Nanobody side-chain chemistry against PTS fructose transporter subunit IIB

This site posed a mixed chemical problem: covering a hydrophobic patch on a helix and its preceding loop while accommodating the glutamates, histidine and backbone groups around it. The target was the bacterial PTS fructose transporter subunit IIB, and the binder was a nanobody. All structures and binding effects here were computed, not measured in a laboratory.

Target sequence: MKIIAATGCPTGIAHTFMAKEALEEEAKKQGLTIKVETHGQEGVQNELTATDIAEADGVIIAADKDVHAERFAGKRVINVPVTRGIKDPAALIPQLLIKRHR

Starting nanobody: QVQLVESGGGSVQAGGSLRLSCAASGNISSIAIMGWFRQGPGKEREGVASILLRFNVTYYTDSVKGRFTISQDNAKNTIYLQMNSLKPEDTAMYFCAGTDDTDTGSFDPDSYNYWGRGTQVTVSS

Here is the predicted structure of the unmutated complex.
Amino acid sequence: MKIIAATGCPTGIAHTFMAKEALEEEAKKQGLTIKVETHGQEGVQNELTATDIAEADGVIIAADKDVHAERFAGKRVINVPVTRGIKDPAALIPQLLIKRHR
Amino acid sequence: QVQLVESGGGSVQAGGSLRLSCAASGNISSIAIMGWFRQGPGKEREGVASILLRFNVTYYTDSVKGRFTISQDNAKNTIYLQMNSLKPEDTAMYFCAGTDDTDTGSFDPDSYNYWGRGTQVTVSS
Repeated sequence: MKIIAATGCPTGIAHTFMAKEALEEEAKKQGLTIKVETHGQEGVQNELTATDIAEADGVIIAADKDVHAERFAGKRVINVPVTRGIKDPAALIPQLLIKRHR
Repeated sequence: QVQLVESGGGSVQAGGSLRLSCAASGNISSIAIMGWFRQGPGKEREGVASILLRFNVTYYTDSVKGRFTISQDNAKNTIYLQMNSLKPEDTAMYFCAGTDDTDTGSFDPDSYNYWGRGTQVTVSS
């Protein structure tokens, strides 16, 4: 199962990376593959490719800025403030999995 | 309760190098971001470089990119500013600063809680 994510914060330079770390740690704990793109003050890092998006089973946006979510059309997307990605990643990742376990 | 002490300032000719150090002491475990600011004569204090200590992520103002490098030594609670290819316009008092505020921008001085006394850098032509 592959998850992709985009994080970003327009005002705090630390939140973007705190959210990335929290999501990566939670995915590892659940045995999931994740790739996290960061939208920092110096631009986008670890940018999601078209292949990454095509292969993803779900998307988490944890951002307070535009991360160009139109790229994720047709995917299951959870879109929350960056602080939710920092504080509560365990609530976000299972939401992507619920429909797959009918 | 937090002390920041800069060292390494001095006078050099244009094209020269200097390395600044900033040692942090006291109750420093909560400091999330450290950085360097500078203030030239008659100017406002401006950001130069900053570092997110936990993630080792660095930021630079455009005028110093490629010439200055910020780094850290966690064991010594010290950050550094390696300044290469110095220009007369780099002449300023350089201040070390720190904050525990993770909501700040890279170079907003009002968000920094802790400040050193500064070290003078003078670059002659």

Numbering runs sequentially along each chain rather than following an antibody scheme, and residues belong to the binder unless marked as the target's.

At the start, CDR2 residues L52, F55 and V57 together covered target I13, A14, F17 and M18. I33 in CDR1 and Y59 in CDR2 also leaned on target I13. R54 formed a salt bridge with target E21, as did framework K65 with target E42, while CDR3 supplied hydrogen bonds. Each design was made from the running best and compared with it.

1. On a quick pass, F55Y with S111K seemed to help predicted binding. In CDR2, tyrosine kept phenylalanine's packing against target F17, M18 and E21 and added a hydrogen bond to that glutamate. A ring with a polar tip plausibly suited this boundary between hydrophobic and charged surface. Position 111 in CDR3 had no lasting contact before or after, though its contribution could not be separated. Both swaps were carried forward.

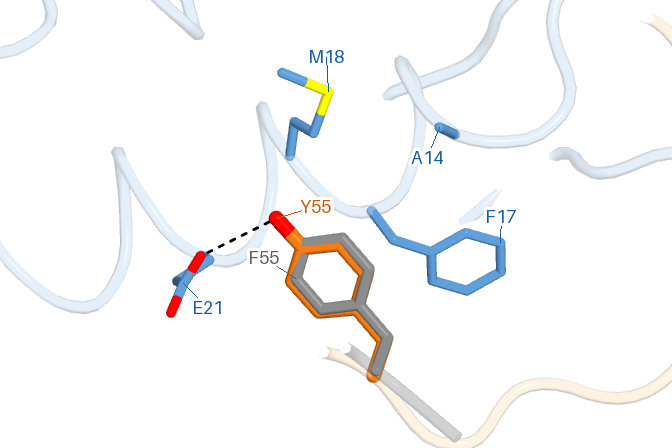
F55Y beside target A14, F17, M18 and E21, with the old side chain gray, the new one orange and target residues blue. These views use one predicted model apiece and draw its polar contacts as dashes; the text counts only contacts that most of the models share.

2. The predicted affinity of the T102V, G105L, S106D design came out far behind the running best. In CDR3, T102 had rested on target A14 and M18, G105 had grazed the surface, and S106 had hydrogen-bonded to target Q41. No reliable bound arrangement emerged, so crowding by leucine and an awkward new charge were only possible explanations.

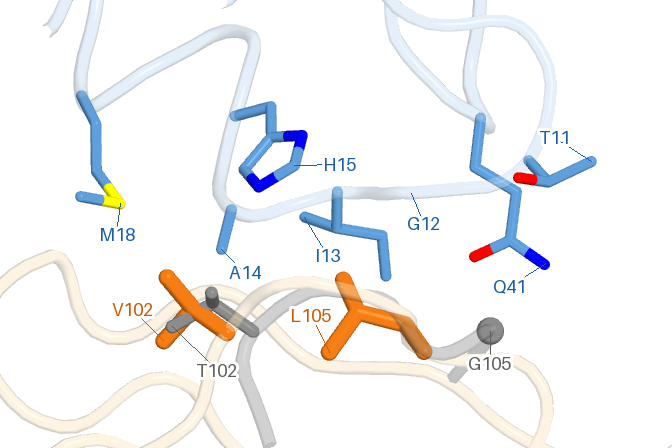
T102V and G105L with target T11, G12, I13, A14, H15, M18 and Q41.

3. In the L52Y, R54K, Y59M design, the modelled interaction was greatly weakened. L52 had sat against target I13, A14 and F17, R54 had paired with target E21, and Y59 had spanned target I13, Q41 and E42. The new complex was too uncertain to interpret. Tyrosine may have been too large at 52, but the other two swaps also altered contacting side chains.

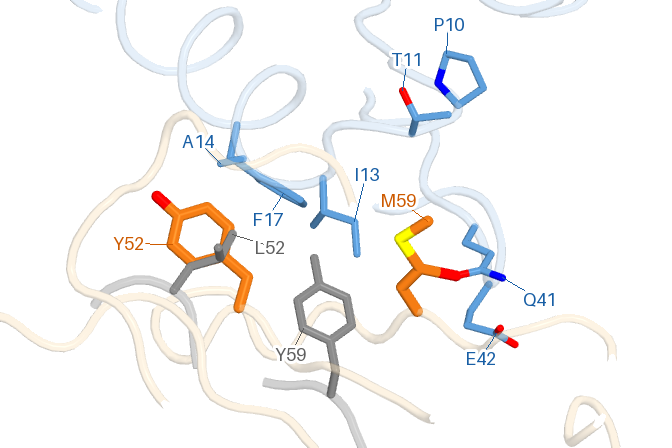
L52Y and Y59M near target I13, A14, F17, Q41 and E42.

4. With A32V, L52I and D101N in place, the binder was predicted to bind better. I52 kept leucine's partners, V32 in CDR1 just reached target A14, and position 101 still made no steady contact. Nearby, T102 traded packing on target A14 for a hydrogen bond to target H15, while D103 and the T104 backbone gained hydrogen bonds to target T11. This suggested that CDR3 had settled more favorably, though no single swap could take credit. All three were kept.

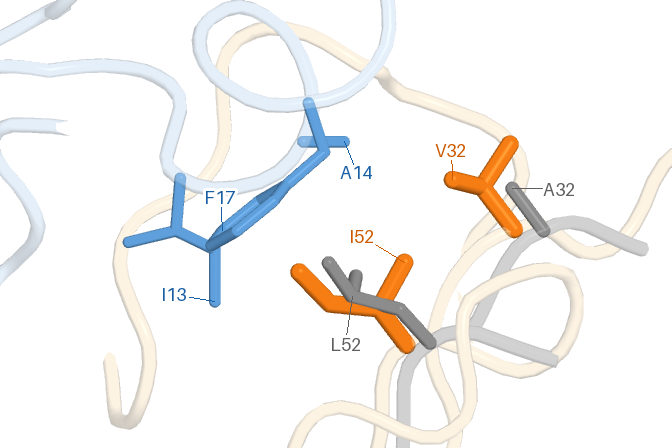
L52I and A32V with target I13, A14 and F17.

5. When the binder took on I52V, T102S and G105S, its computed engagement was severely impaired. The shorter V52 still met target I13 and A14 but no longer reached target F17. S102 kept the hydrogen bond to target H15 but stopped packing against it, and S105 retained the backbone bond to target T11. With those bonds intact, thinner packing was a reasonable suspect.

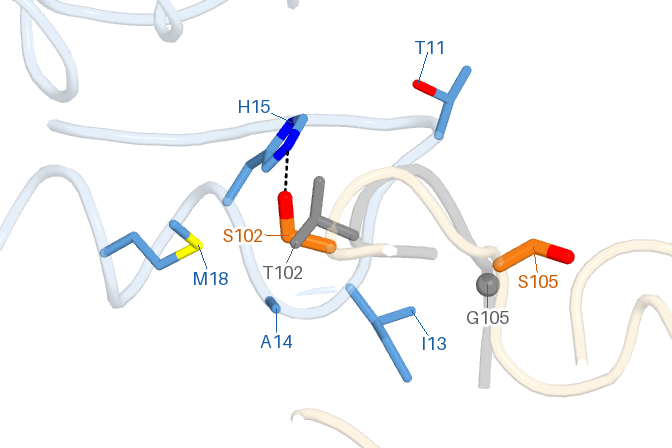
T102S and G105S with target T11, I13, A14, H15 and M18.

6. Once Y55N and S106P were made, the binder was expected to bind much worse. It could not be placed on the target with confidence. Asparagine lacked the ring that had covered target F17 and M18, and proline had neither serine's hydroxyl nor its backbone NH, at a position that had hydrogen-bonded to target Q41. Either change could have mattered.

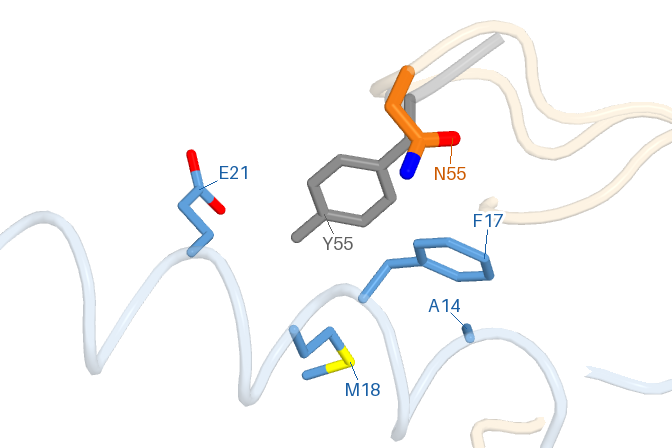
Y55N, laid onto the earlier design's pose, with target A14, F17, M18 and E21.

7. At first look, I33K with R54S seemed to hurt predicted binding badly. The first swap put a charge where isoleucine had touched hydrophobic target I13, and the second removed the charge that had paired with target E21. Both looked like chemical mismatches, although there was no dependable structure to confirm it.

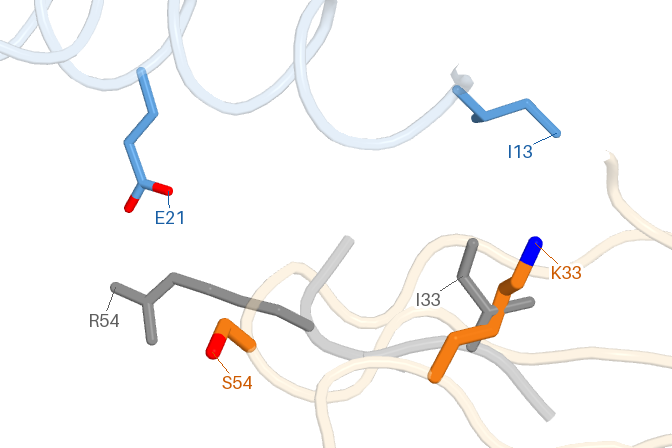
R54S and I33K with target I13 and E21.

8. Set against the running best, the I33V, Y59W design fell far behind in computed affinity. Both original residues had packed against target I13, and the new contacts could not be established. Each swap preserved general chemical character, so the trouble may have been shape: less reach at 33, more bulk at 59, or both.

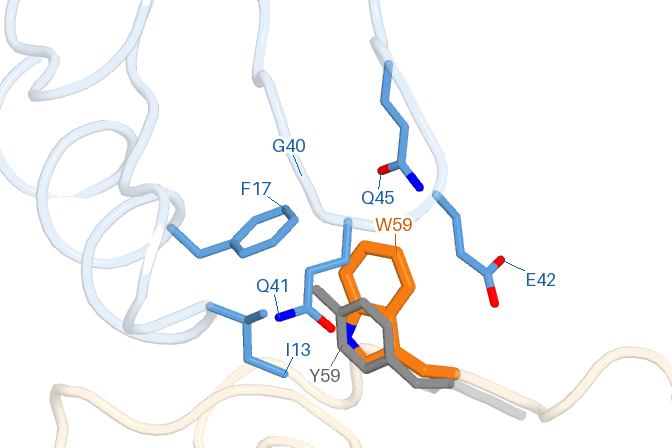
Y59W with target I13, F17, G40, Q41, E42 and Q45.

9. In the I33D, Y55F, Y59W design, the predicted interaction was sharply weakened, and the binder's placement was unreliable. Aspartate brought charge to a position beside target I13, while phenylalanine lacked the hydroxyl for bonding to target E21. Y59W had now appeared in two poor designs, but always with a swap at 33, so its own cost remained unknown.

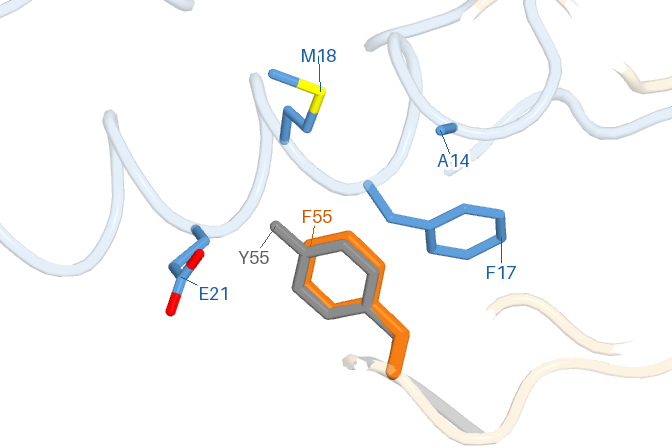
Y55F, laid onto the earlier design's pose, with target A14, F17, M18 and E21.

10. With R54A, T102I and D103L in place, the binder was modelled as binding far worse. The old side chains had made a salt bridge to target E21 and hydrogen bonds to target H15 and T11, respectively. Hydrocarbon side chains could supply none of these, which plausibly explained the drop, though no trustworthy complex was obtained.

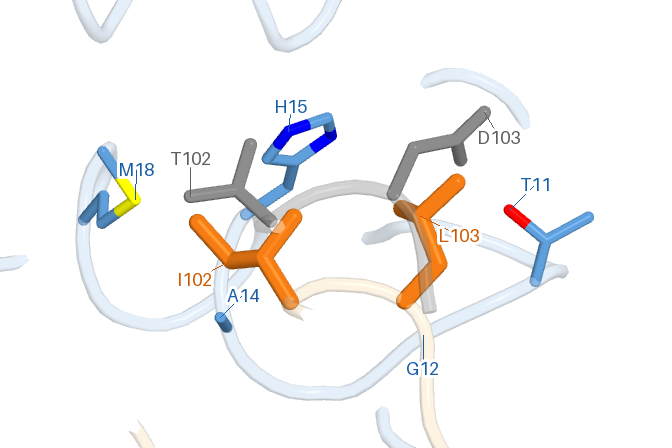
T102I and D103L with target T11, G12, A14, H15 and M18.

11. When the binder took on P109E and Y112F, its predicted engagement was enhanced. Neither CDR3 position touched the target steadily before or after, so the contacts did not explain the gain. An effect on loop shape or overall charge was conceivable. Both swaps joined the running best.

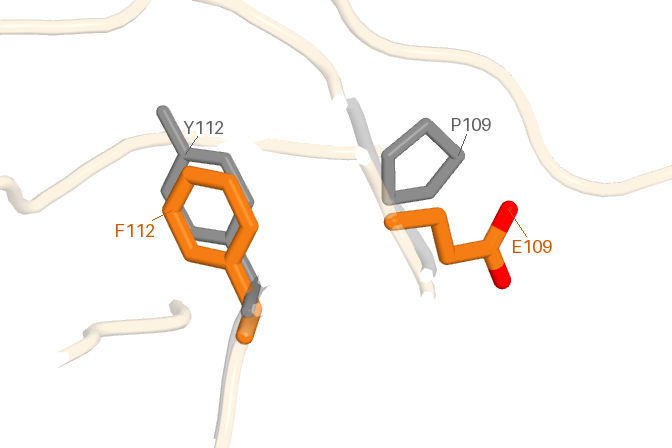
P109E and Y112F, with no target residue close enough to be drawn.

12. With T102F and D103T made, the binder was expected to bind much less well. F102 still lay against target M18 but lost the hydrogen bond to target H15. D103 had bonded to target T11 and the backbone of target G12 and rested against target H15, whereas threonine only brushed them. The added ring apparently could not make up for that polar network.

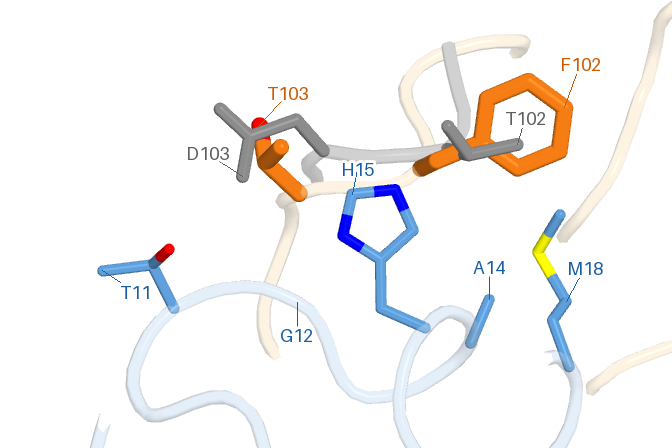
T102F and D103T with target T11, G12, A14, H15 and M18.

13. A quick read of Y59V with G105K showed a large loss in predicted binding. V59 stayed against target Q41 and E42 but fell short of target I13. K105 kept the backbone bond to target T11, yet nearby D103 lost its bond to target G12. Reduced hydrophobic cover and a disturbed CDR3 may both have contributed.

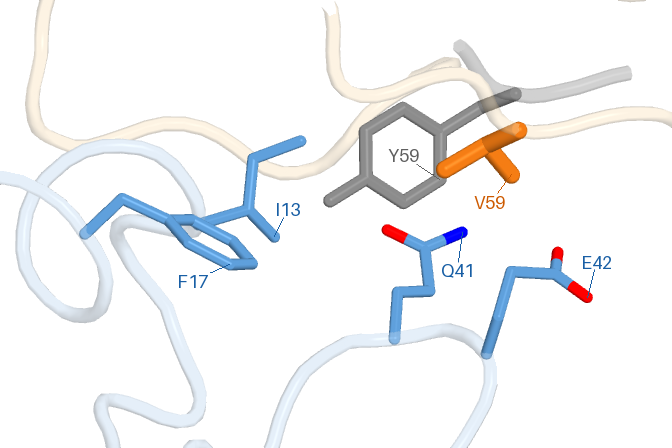
Y59V with target I13, F17, Q41 and E42.

14. The modelled affinity of the I31V, Y55R, V57I design trailed the running best by a wide margin. I31 in CDR1 had made no lasting contact, while Y55 and V57 had shared target F17. Arginine might in principle have paired with target E21, but no convincing binding mode appeared. Losing the ring or crowding its neighbor could have been responsible.

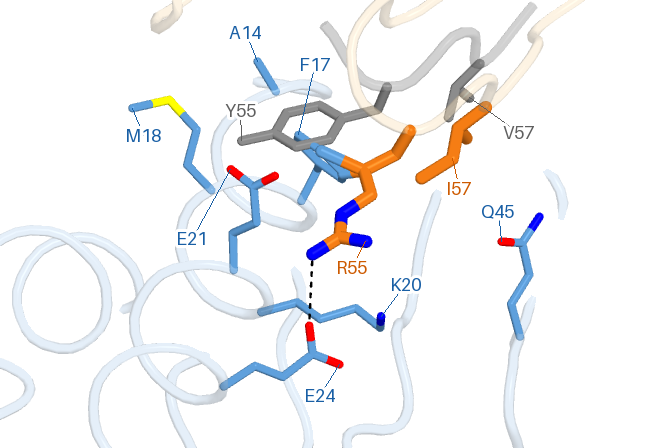
Y55R and V57I near target A14, F17, M18 and E21.

15. In the R54H, G105T, D108T design, the computed interaction was much weaker. Histidine, usually neutral, replaced the salt bridge to target E21 with a hydrogen bond. T105 lost the backbone bond to target T11, D103 lost its bond to target G12, and position 108 gave up a marginal contact. Serine and lysine had both kept the bond at 105, so threonine's branching near the backbone may have interfered.

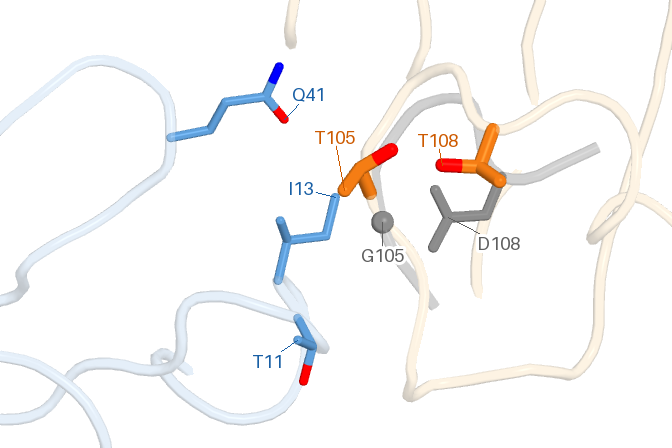
G105T and D108T with target T11, I13 and Q41.

16. With I52L, Y55F and T102L in place, the binder was predicted to bind far worse. The two reversions kept their packing partners, but F55 lost the hydrogen bond to target E21. L102 touched target H15 and M18 without hydrogen bonding. Y59 also lost its packing on target Q41, and D103 its hold on target G12 and H15. Covering the hydrophobic patch was apparently not enough.

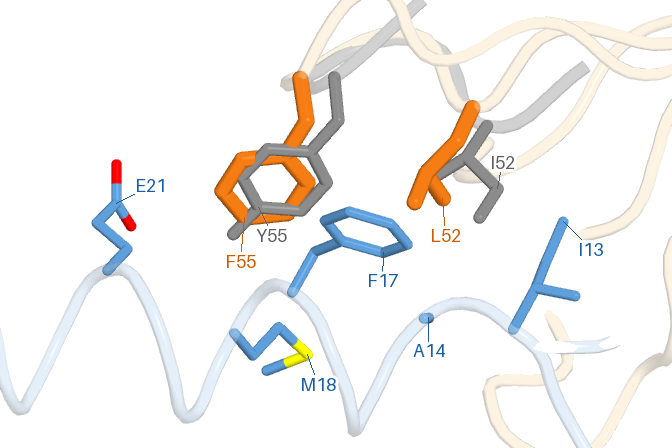
Y55F and I52L with target I13, A14, F17, M18 and E21.

The best overall was design 11, carrying A32V, L52I, F55Y, D101N, P109E, S111K and Y112F. It was predicted to bind far better than the starting nanobody, with a confidently modelled interface.

Final nanobody: QVQLVESGGGSVQAGGSLRLSCAASGNISSIVIMGWFRQGPGKEREGVASIILRYNVTYYTDSVKGRFTISQDNAKNTIYLQMNSLKPEDTAMYFCAGTDNTDTGSFDEDKFNYWGRGTQVTVSS

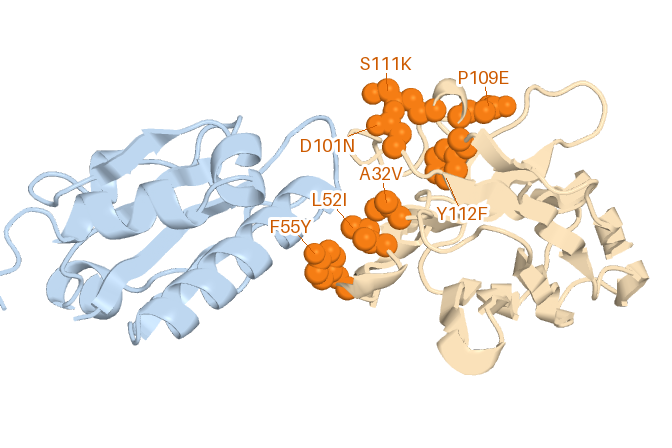
The whole final complex, with the target pale blue, the binder pale orange and side chains that differ from the start as orange spheres.

For this target, the predictions favored a closely fitted hydrophobic center. I33, I52 and V57 together covered target I13, A14 and F17, with Y59 reaching from target I13 to target Q41 and E42. At the edge, they favored tyrosine at 55, combining ring packing with a hydrogen bond, and positive R54 and K65 facing target E21 and E42, although K65 was never varied.

In CDR3, they favored compact polar residues: T102 for target H15, D103 for target T11 and G12, and S106 for target Q41. The backbones of T104 and G105 paired with those of target I13 and T11.

The changes to avoid were charge at 33, much more or less bulk at 52, loss of the tyrosines at 55 and 59 or the arginine at 54, hydrophobic replacements at 102 and 103, and side chains added at 105. Because every design combined swaps, these cautions were inferences from groups of changes. Overall, predicted binding was best when hydrophobic cover came with the surrounding hydrogen bonds and salt bridges intact.